# Designing a minibinder against an endonuclease domain-containing protein

The target is an endonuclease domain-containing protein from Alphaproteobacteria.

Target sequence: MPIRKPHKRARNLRKTMPEAERRLWVRLRNRQLGDFRFRRQHSIGPYIADFACIEAMLVIECDGEQHGFDAFRAHDAKRDAFLESEGWTVLRFWNREIHDNMDGVLETIHDAARKSVLFLRSKPDESGDEN

Starting binder: MVKYSELSKEDKKLILRAAKLYVLWRGPVEVSGPDGKPVRATSLDEAARLFYEYVLKNREEVEKFLREVAEDPNASDNQREVARKFLKLLERLR

Nothing here was measured: all structures and outcomes are computed predictions.

## Round 1: L16I/V31W/L56M/N78E

Q: Would L16I/V31W/L56M/N78E be preferred over the starting design for engaging the target?

A: No, the starting design is predicted to bind far better, and remains the working design. Its Leu16 and Val31 touch the target's Met57 and Leu120, while its Asn78 hydrogen-bonds to the target's Glu84 backbone. The variant cannot be placed reliably. Tryptophan may crowd the binder's strand, but no substitution is isolated.

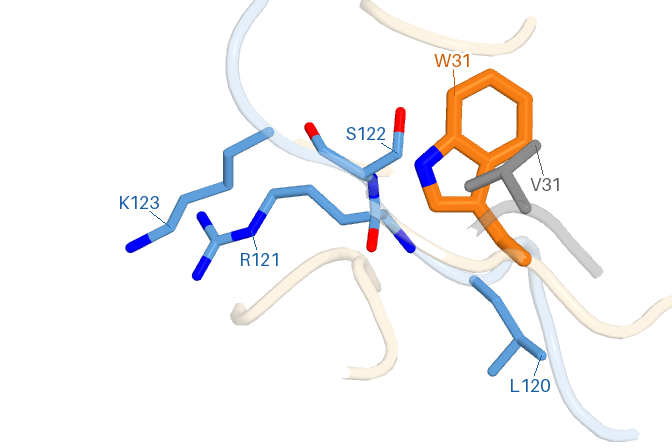
V31W overlaid on the earlier pose near target Leu120 and Arg121, with the old side chain gray, the new orange and target residues blue. The close-ups each come from a single predicted structure, whose polar contacts are dashed; the text follows the consensus of the predictions, so the two can differ.

## Round 2: R40T

Q: With R40T, would the binder hold the target more firmly?

A: No, less firmly, the model predicts. The binder's loop residue Arg40 forms a salt bridge with target Glu55 and hydrogen-bonds to the target's Gly34 and Asp35 backbone. Threonine touches only target Arg121, and is probably too short to replace that network.

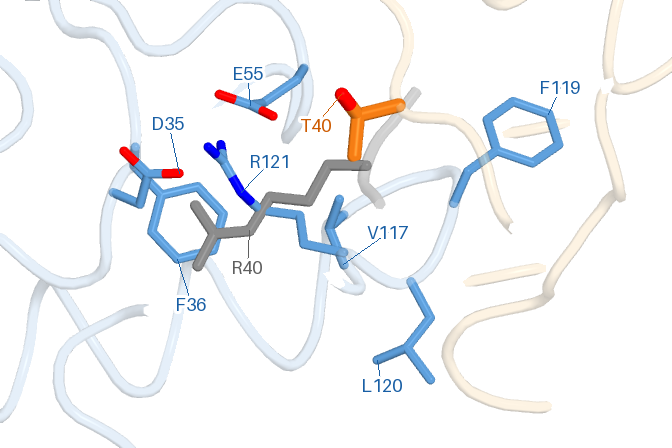
R40T with target Asp35, Glu55 and Arg121.

## Round 3: R40H/E61K

Q: If R40H/E61K went into the binder, would the complex be more or less stable?

A: Much less stable, by prediction, with no dependable binding position. Histidine is shorter than the binder's Arg40 and mostly uncharged, so losing the bridge to target Glu55 may contribute. The binder's Glu61 has no steady contact to lose.

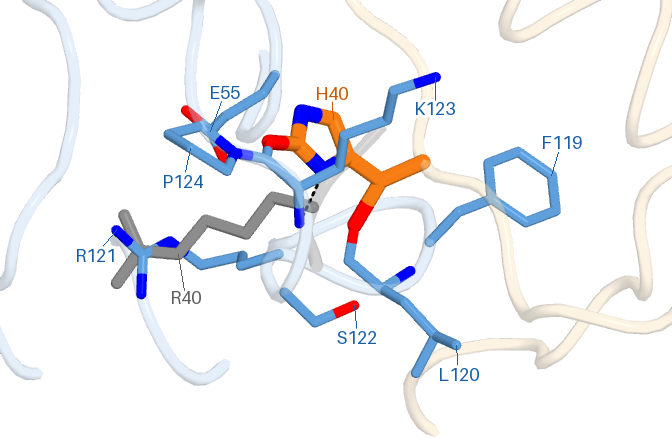
R40H with target Glu55, Phe119 and Arg121.

## Round 4: L24K/E30V/F51E/N78D

Q: Would L24K/E30V/F51E/N78D engage the target better than the working design?

A: No, predicted binding is far worse, and the placement is uncertain. Binder Glu30 lies against target Leu120, and binder Phe51 against target Phe119. A charge is a poor partner for that aromatic ring, and Lys24 would bring the binder's positive charge near target Lys115. Either could matter.

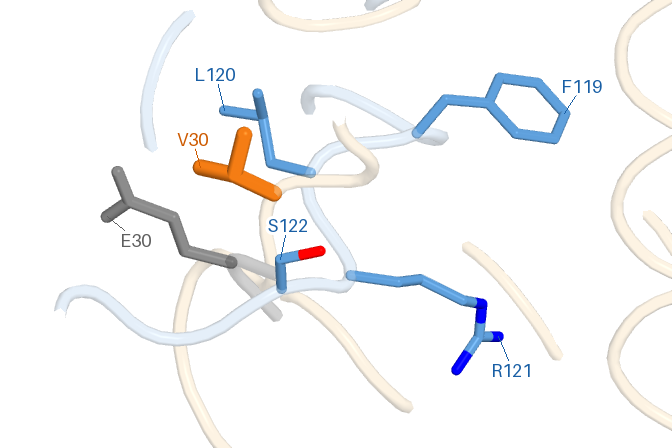
E30V with target Phe119 and Leu120.

## Round 5: K3H/L16I

Q: Would K3H/L16I give a firmer hold?

A: No, the predicted hold is far weaker. Binder position 3 has no steady contact either way, and Ile16 meets target Met57 just as leucine does. Binder Lys20 and Val39 lose side-chain contacts with target Leu118 and Arg121. Isoleucine's branching near the backbone may suit this helix poorly, but the contacts hardly explain so large a drop.

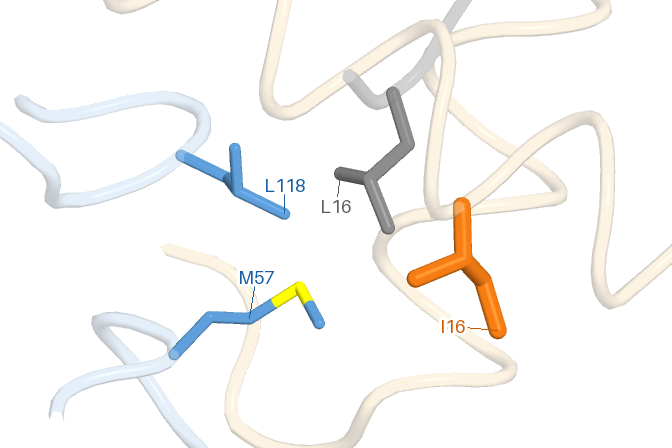
L16I with target Met57 and Leu118.

## Round 6: L16I/S32K/K57A/V69S

Q: Would L16I/S32K/K57A/V69S make the complex more or less stable?

A: Much less stable in the model, which finds no convincing arrangement. Binder Ser32 only grazes target Ser122, and binder Lys57 and Val69 make no steady contact. All three variants that put isoleucine opposite target Met57 fare badly, which casts suspicion on it, although it never appears alone.

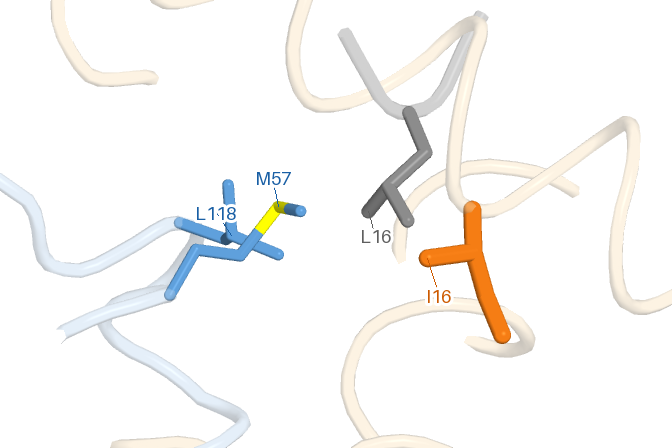
L16I beside target Met57 and Leu118.

## Round 7: E30K/R40H/T42D/E61K

Q: Would E30K/R40H/T42D/E61K be preferred over the working design?

A: Yes, it is predicted to bind better, and becomes the working design. The binder shifts. Its Asp42, replacing a threonine without steady contacts, forms salt bridges with target Arg37 and Arg39. Its His40 hydrogen-bonds to target Arg31 and Asp35, its Lys61 pairs with target Glu130, and its Lys30 moves from target Leu120 to Ser122.

The binder's strand and following loop also gain backbone hydrogen bonds to target Leu118 and Ser122. Since R40H/E61K alone fares badly, the gain appears to need E30K, T42D or both.

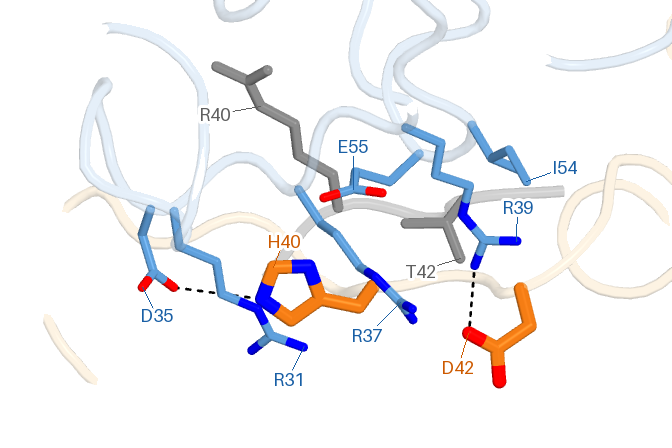
R40H and T42D near target Arg31, Asp35, Arg37 and Arg39, with the old binder overlaid on the new pose.

## Round 8: D35H/A41L

Q: With D35H/A41L, would the binder grip the target more firmly?

A: Yes, far more firmly by prediction, and both substitutions are kept. Binder Asp35 sits near the like-charged target Glu126, and histidine replaces that likely repulsion with a hydrogen bond. Binder Ala41 only skims the target, whereas Leu41 rests against target Glu55 and makes a backbone hydrogen bond with target Arg39. This round cannot divide the credit.

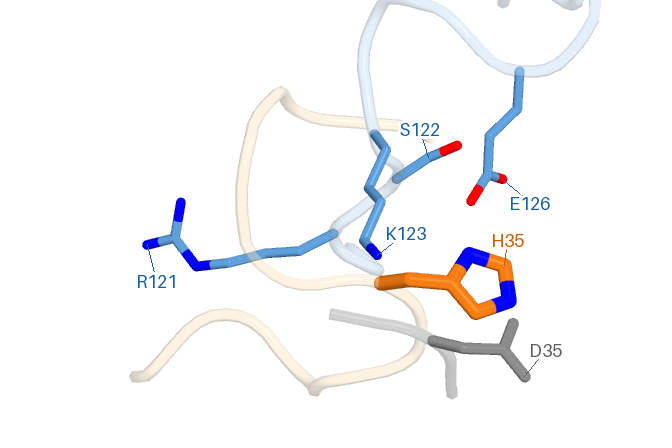
D35H with target Lys123 and Glu126.

## Round 9: L41S

Q: If L41S went in, would the complex be more or less stable?

A: Much less stable, the model predicts. The binder's Ser41 scarcely reaches target Ile54 and Glu55, and the backbone bond with target Arg39 disappears. This lone substitution suggests that leucine's nonpolar bulk helps seat the loop.

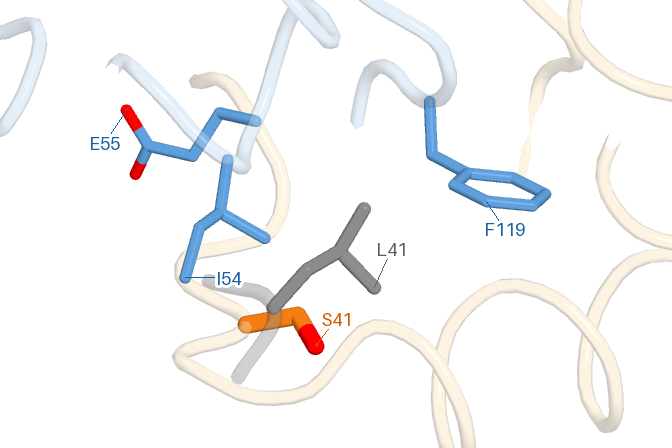
L41S with target Ile54 and Glu55.

## Round 10: K30E/H35D/H40R/K61E

Q: Would K30E/H35D/H40R/K61E be preferred for engaging the target?

A: No, neither is predicted to bind better, so the working design stays. These reversions cost the binder its bonds to target Glu126 and Glu130, but its Asp35 now pairs with target Arg121 and its Arg40 with target Asp35. Only Leu41 and Asp42 still differ from the starting binder, suggesting that together they can sustain the improvement.

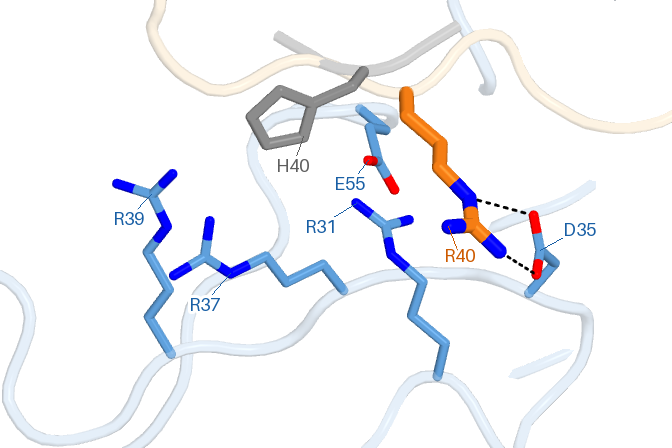
H40R with target Arg31 and Asp35.

## Round 11: R17I/K20E/L44F/L50V

Q: Would R17I/K20E/L44F/L50V tighten the binder's hold?

A: No, the predicted hold is far weaker, with no trustworthy placement. Binder Arg17 and Lys20 hydrogen-bond to the target's backbone at Ser85 and Gly87, and neither replacement side chain can donate such a bond. The substitutions also resize binder Leu44, against target Met57 and Trp88, and binder Leu50, against target Phe119.

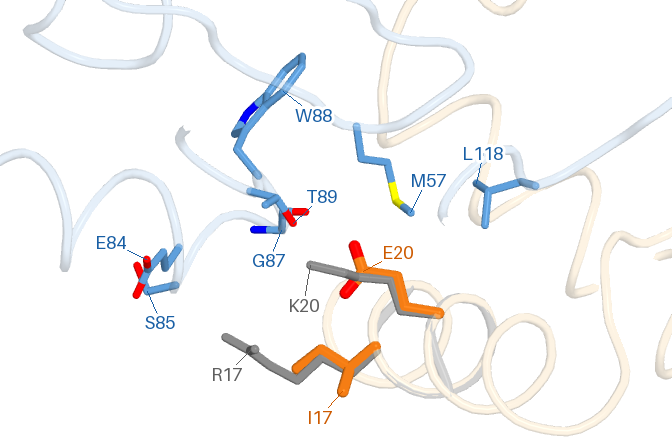
K20E and R17I overlaid on the earlier pose near target Met57, Ser85 and Gly87.

## Round 12: P28I/L41Q/A47P/K61L

Q: Would P28I/L41Q/A47P/K61L leave the complex more or less stable?

A: Much less stable by prediction, and the binding position is unresolved. The variant replaces binder Pro28, which lies on target Val117 and Leu120, makes position 41 polar, and removes the charge that pairs with target Glu130. Proline at 47 may also distort the binder's second helix. These effects cannot be separated.

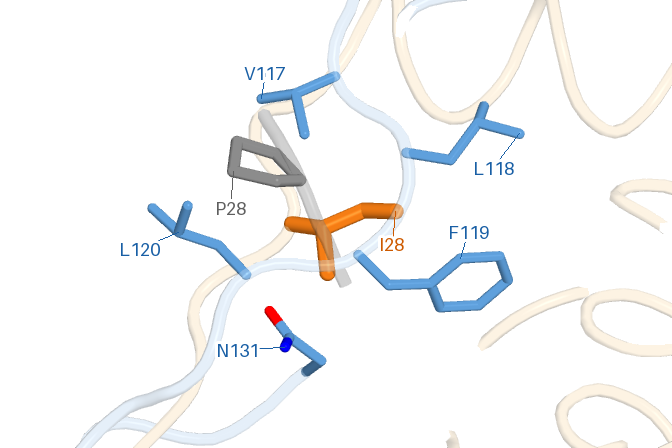
P28I overlaid on the earlier pose near target Val117 and Leu120.

## Round 13: Y54K

Q: Would Y54K engage the target better than the working design?

A: No, predicted binding is about equal, and tyrosine stays. Binder Tyr54 has no steady contact, while lysine reaches the backbone of target Asn131. That residue ends the chain and may be too mobile to offer much.

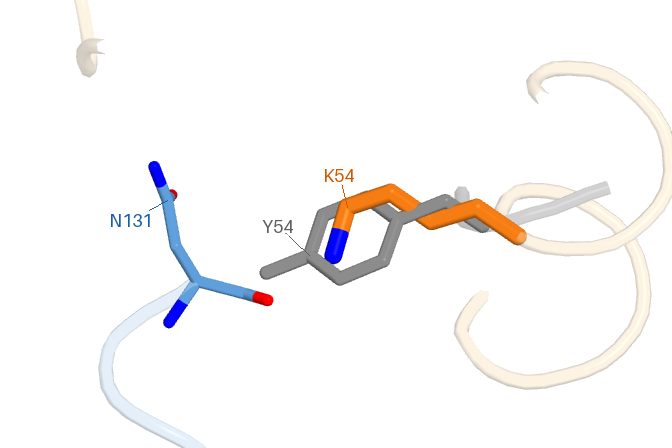
Y54K with target Asn131.

## Round 14: V29H/K30S

Q: With V29H/K30S, would the binder hold on more firmly?

A: No, far less firmly in the model, which cannot settle on a pose. Binder Val29 makes backbone hydrogen bonds with target Leu118 and Leu120 and touches Phe119, while binder Lys30 contacts target Ser122 and Asn131. Valine favors strands, so replacing it may weaken the pairing, though serine could contribute.

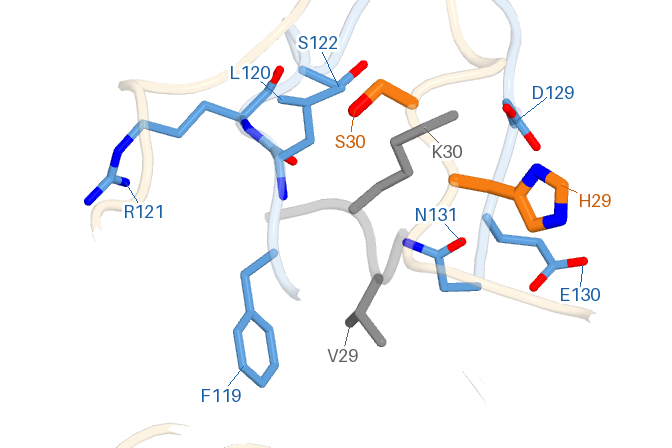
K30S and V29H overlaid on the earlier pose near target Phe119, Leu120 and Ser122.

## Round 15: P28L/V39W/L41W/Y54Q

Q: If P28L/V39W/L41W/Y54Q went in, would the complex be more or less stable?

A: Much less stable, by prediction, with no reliable fit. Binder Val39 bonds backbone to backbone with target Phe119 and touches Arg121, and binder Leu41 lies against target Glu55. Two tryptophans may overfill this loop, although the loss of binder Pro28 could also matter.

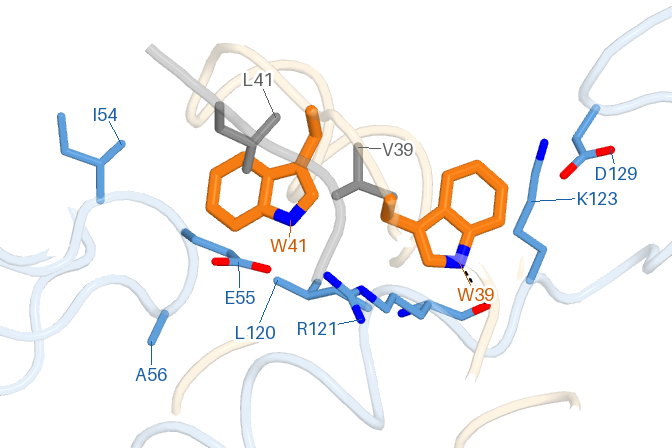
V39W and L41W with target Ile54, Glu55 and Arg121.

## Round 16: L16F

Q: Would L16F be preferred over the working design?

A: No, the working design is predicted to bind better. Binder Phe16 still touches target Met57, but binder Lys20 loses its contact with that methionine, and binder Lys13 its salt bridge with target Glu86. The larger ring may disturb its neighbors along the helix.

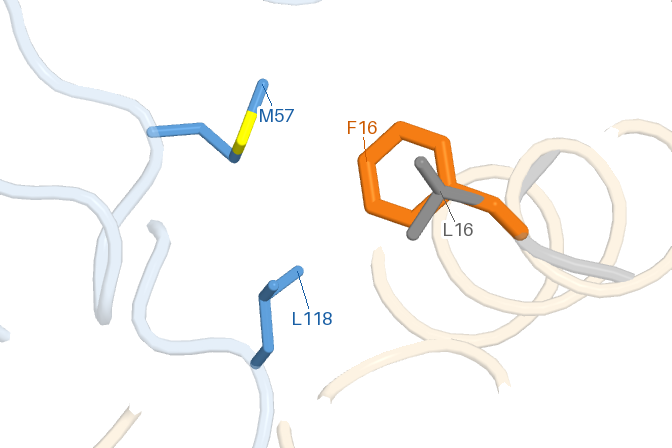
L16F near target Met57 and Leu118, with the old binder overlaid on the new pose.

## Round 17: S43F/Y54H

Q: Would S43F/Y54H give a firmer grip?

A: No, the predicted grip is far weaker and the placement doubtful. Binder Ser43 only brushes target Ile54, and binder Tyr54 makes no steady contact, so lost contacts explain little. Because position 54 tolerates lysine, phenylalanine just before the binder's second helix is the likelier culprit.

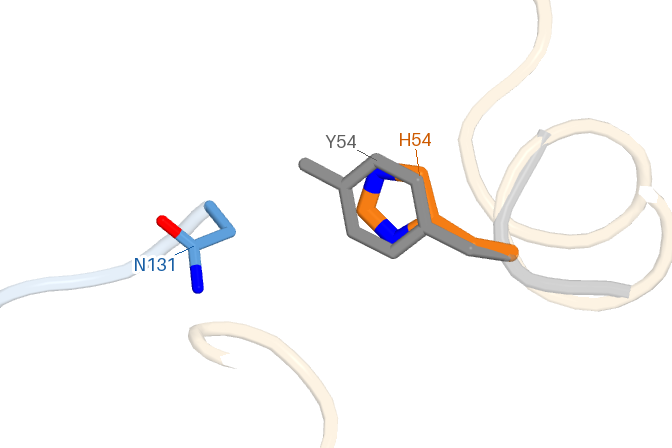
Y54H overlaid on the earlier pose near target Asn131.

## Round 18: K13R

Q: Would K13R make the complex more or less stable?

A: More stable, the model predicts, and it joins the working design. Binder Arg13 keeps lysine's salt bridge with target Glu86. Binder Arg17 gains contact with that glutamate, binder Lys20 with target Gly87, and binder Asp42 pairs with target Arg37. Arginine's broad charged group may seat the first helix better.

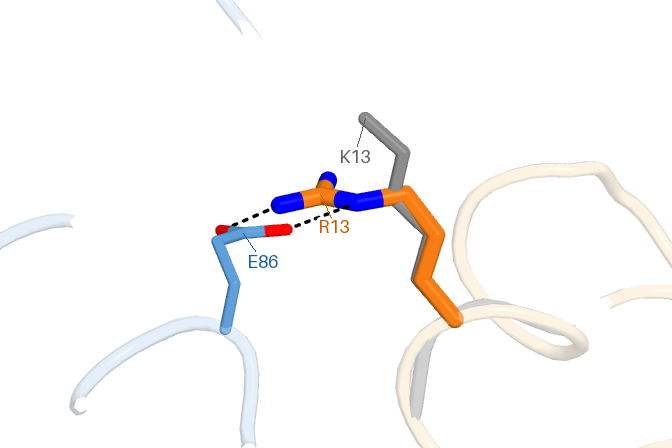
K13R near target Glu86, with the old binder overlaid on the new pose.

## Round 19: P38V

Q: Would P38V be preferred for engaging the target?

A: No, the two are predicted to bind about equally, so proline stays. Both small nonpolar residues rest against target Asp35 and Phe36. Valine also reaches target Glu55, without evident benefit.

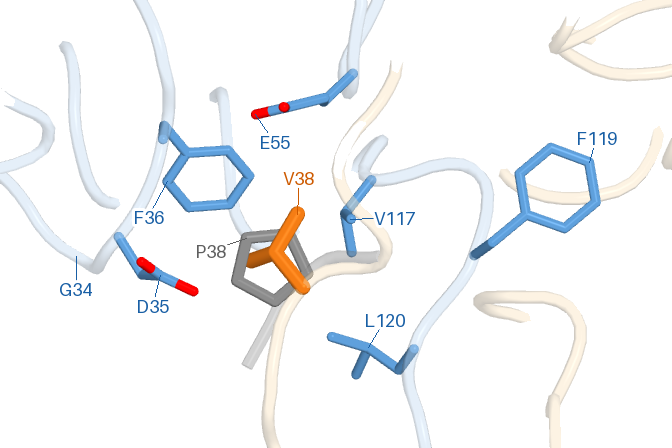
P38V with target Asp35, Phe36 and Glu55.

## The final design

The best design carries K13R/E30K/D35H/R40H/A41L/T42D/E61K. It is predicted to bind far better than the starting binder, with a confidently modelled interface.

Final binder: MVKYSELSKEDKRLILRAAKLYVLWRGPVKVSGPHGKPVHLDSLDEAARLFYEYVLKNREKVEKFLREVAEDPNASDNQREVARKFLKLLERLR

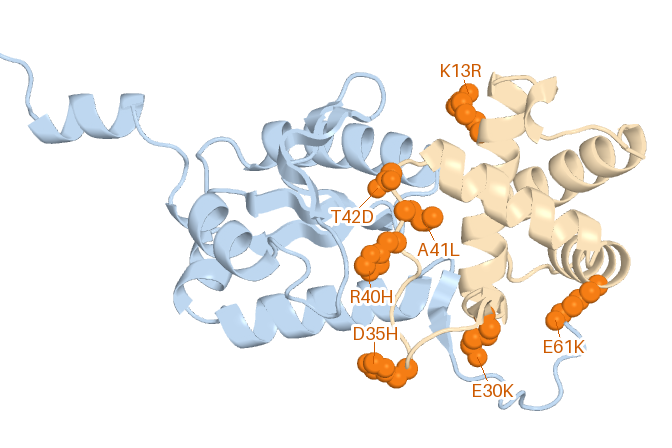
The final complex, with the target pale blue, the binder pale orange and side chains that differ from the start as orange spheres.

## What this target wants

The predictions favor backbone pairing along the target's Leu118 to Ser122, supplied by the binder's Val29, Val31 and following loop through Val39. Compact nonpolar side chains accompany it: binder Pro28 against target Val117 and Leu120, and the three valines and Leu50 around target Phe119.

They also favor binder Leu41 against target Glu55, beside an acidic Asp42 facing target Arg37 and Arg39. On the binder's first helix, they favor Arg13 opposite target Glu86, Leu16 against target Met57, and long hydrogen-bond donors at 17 and 20. Binder Leu44 adds nonpolar contact with target Ile54, Met57 and Trp88.

Binder positions 30, 35, 40 and 61 can revert together once Leu41 and Asp42 are present, while 38 accepts valine and 54 lysine. The predictions argue against serine at 41, phenylalanine at 16 and, in the starting design, threonine at 40. Isoleucine at 16 and large aromatics at 31, 39, 41 or 43 also look unfavorable, though these appear only alongside other substitutions.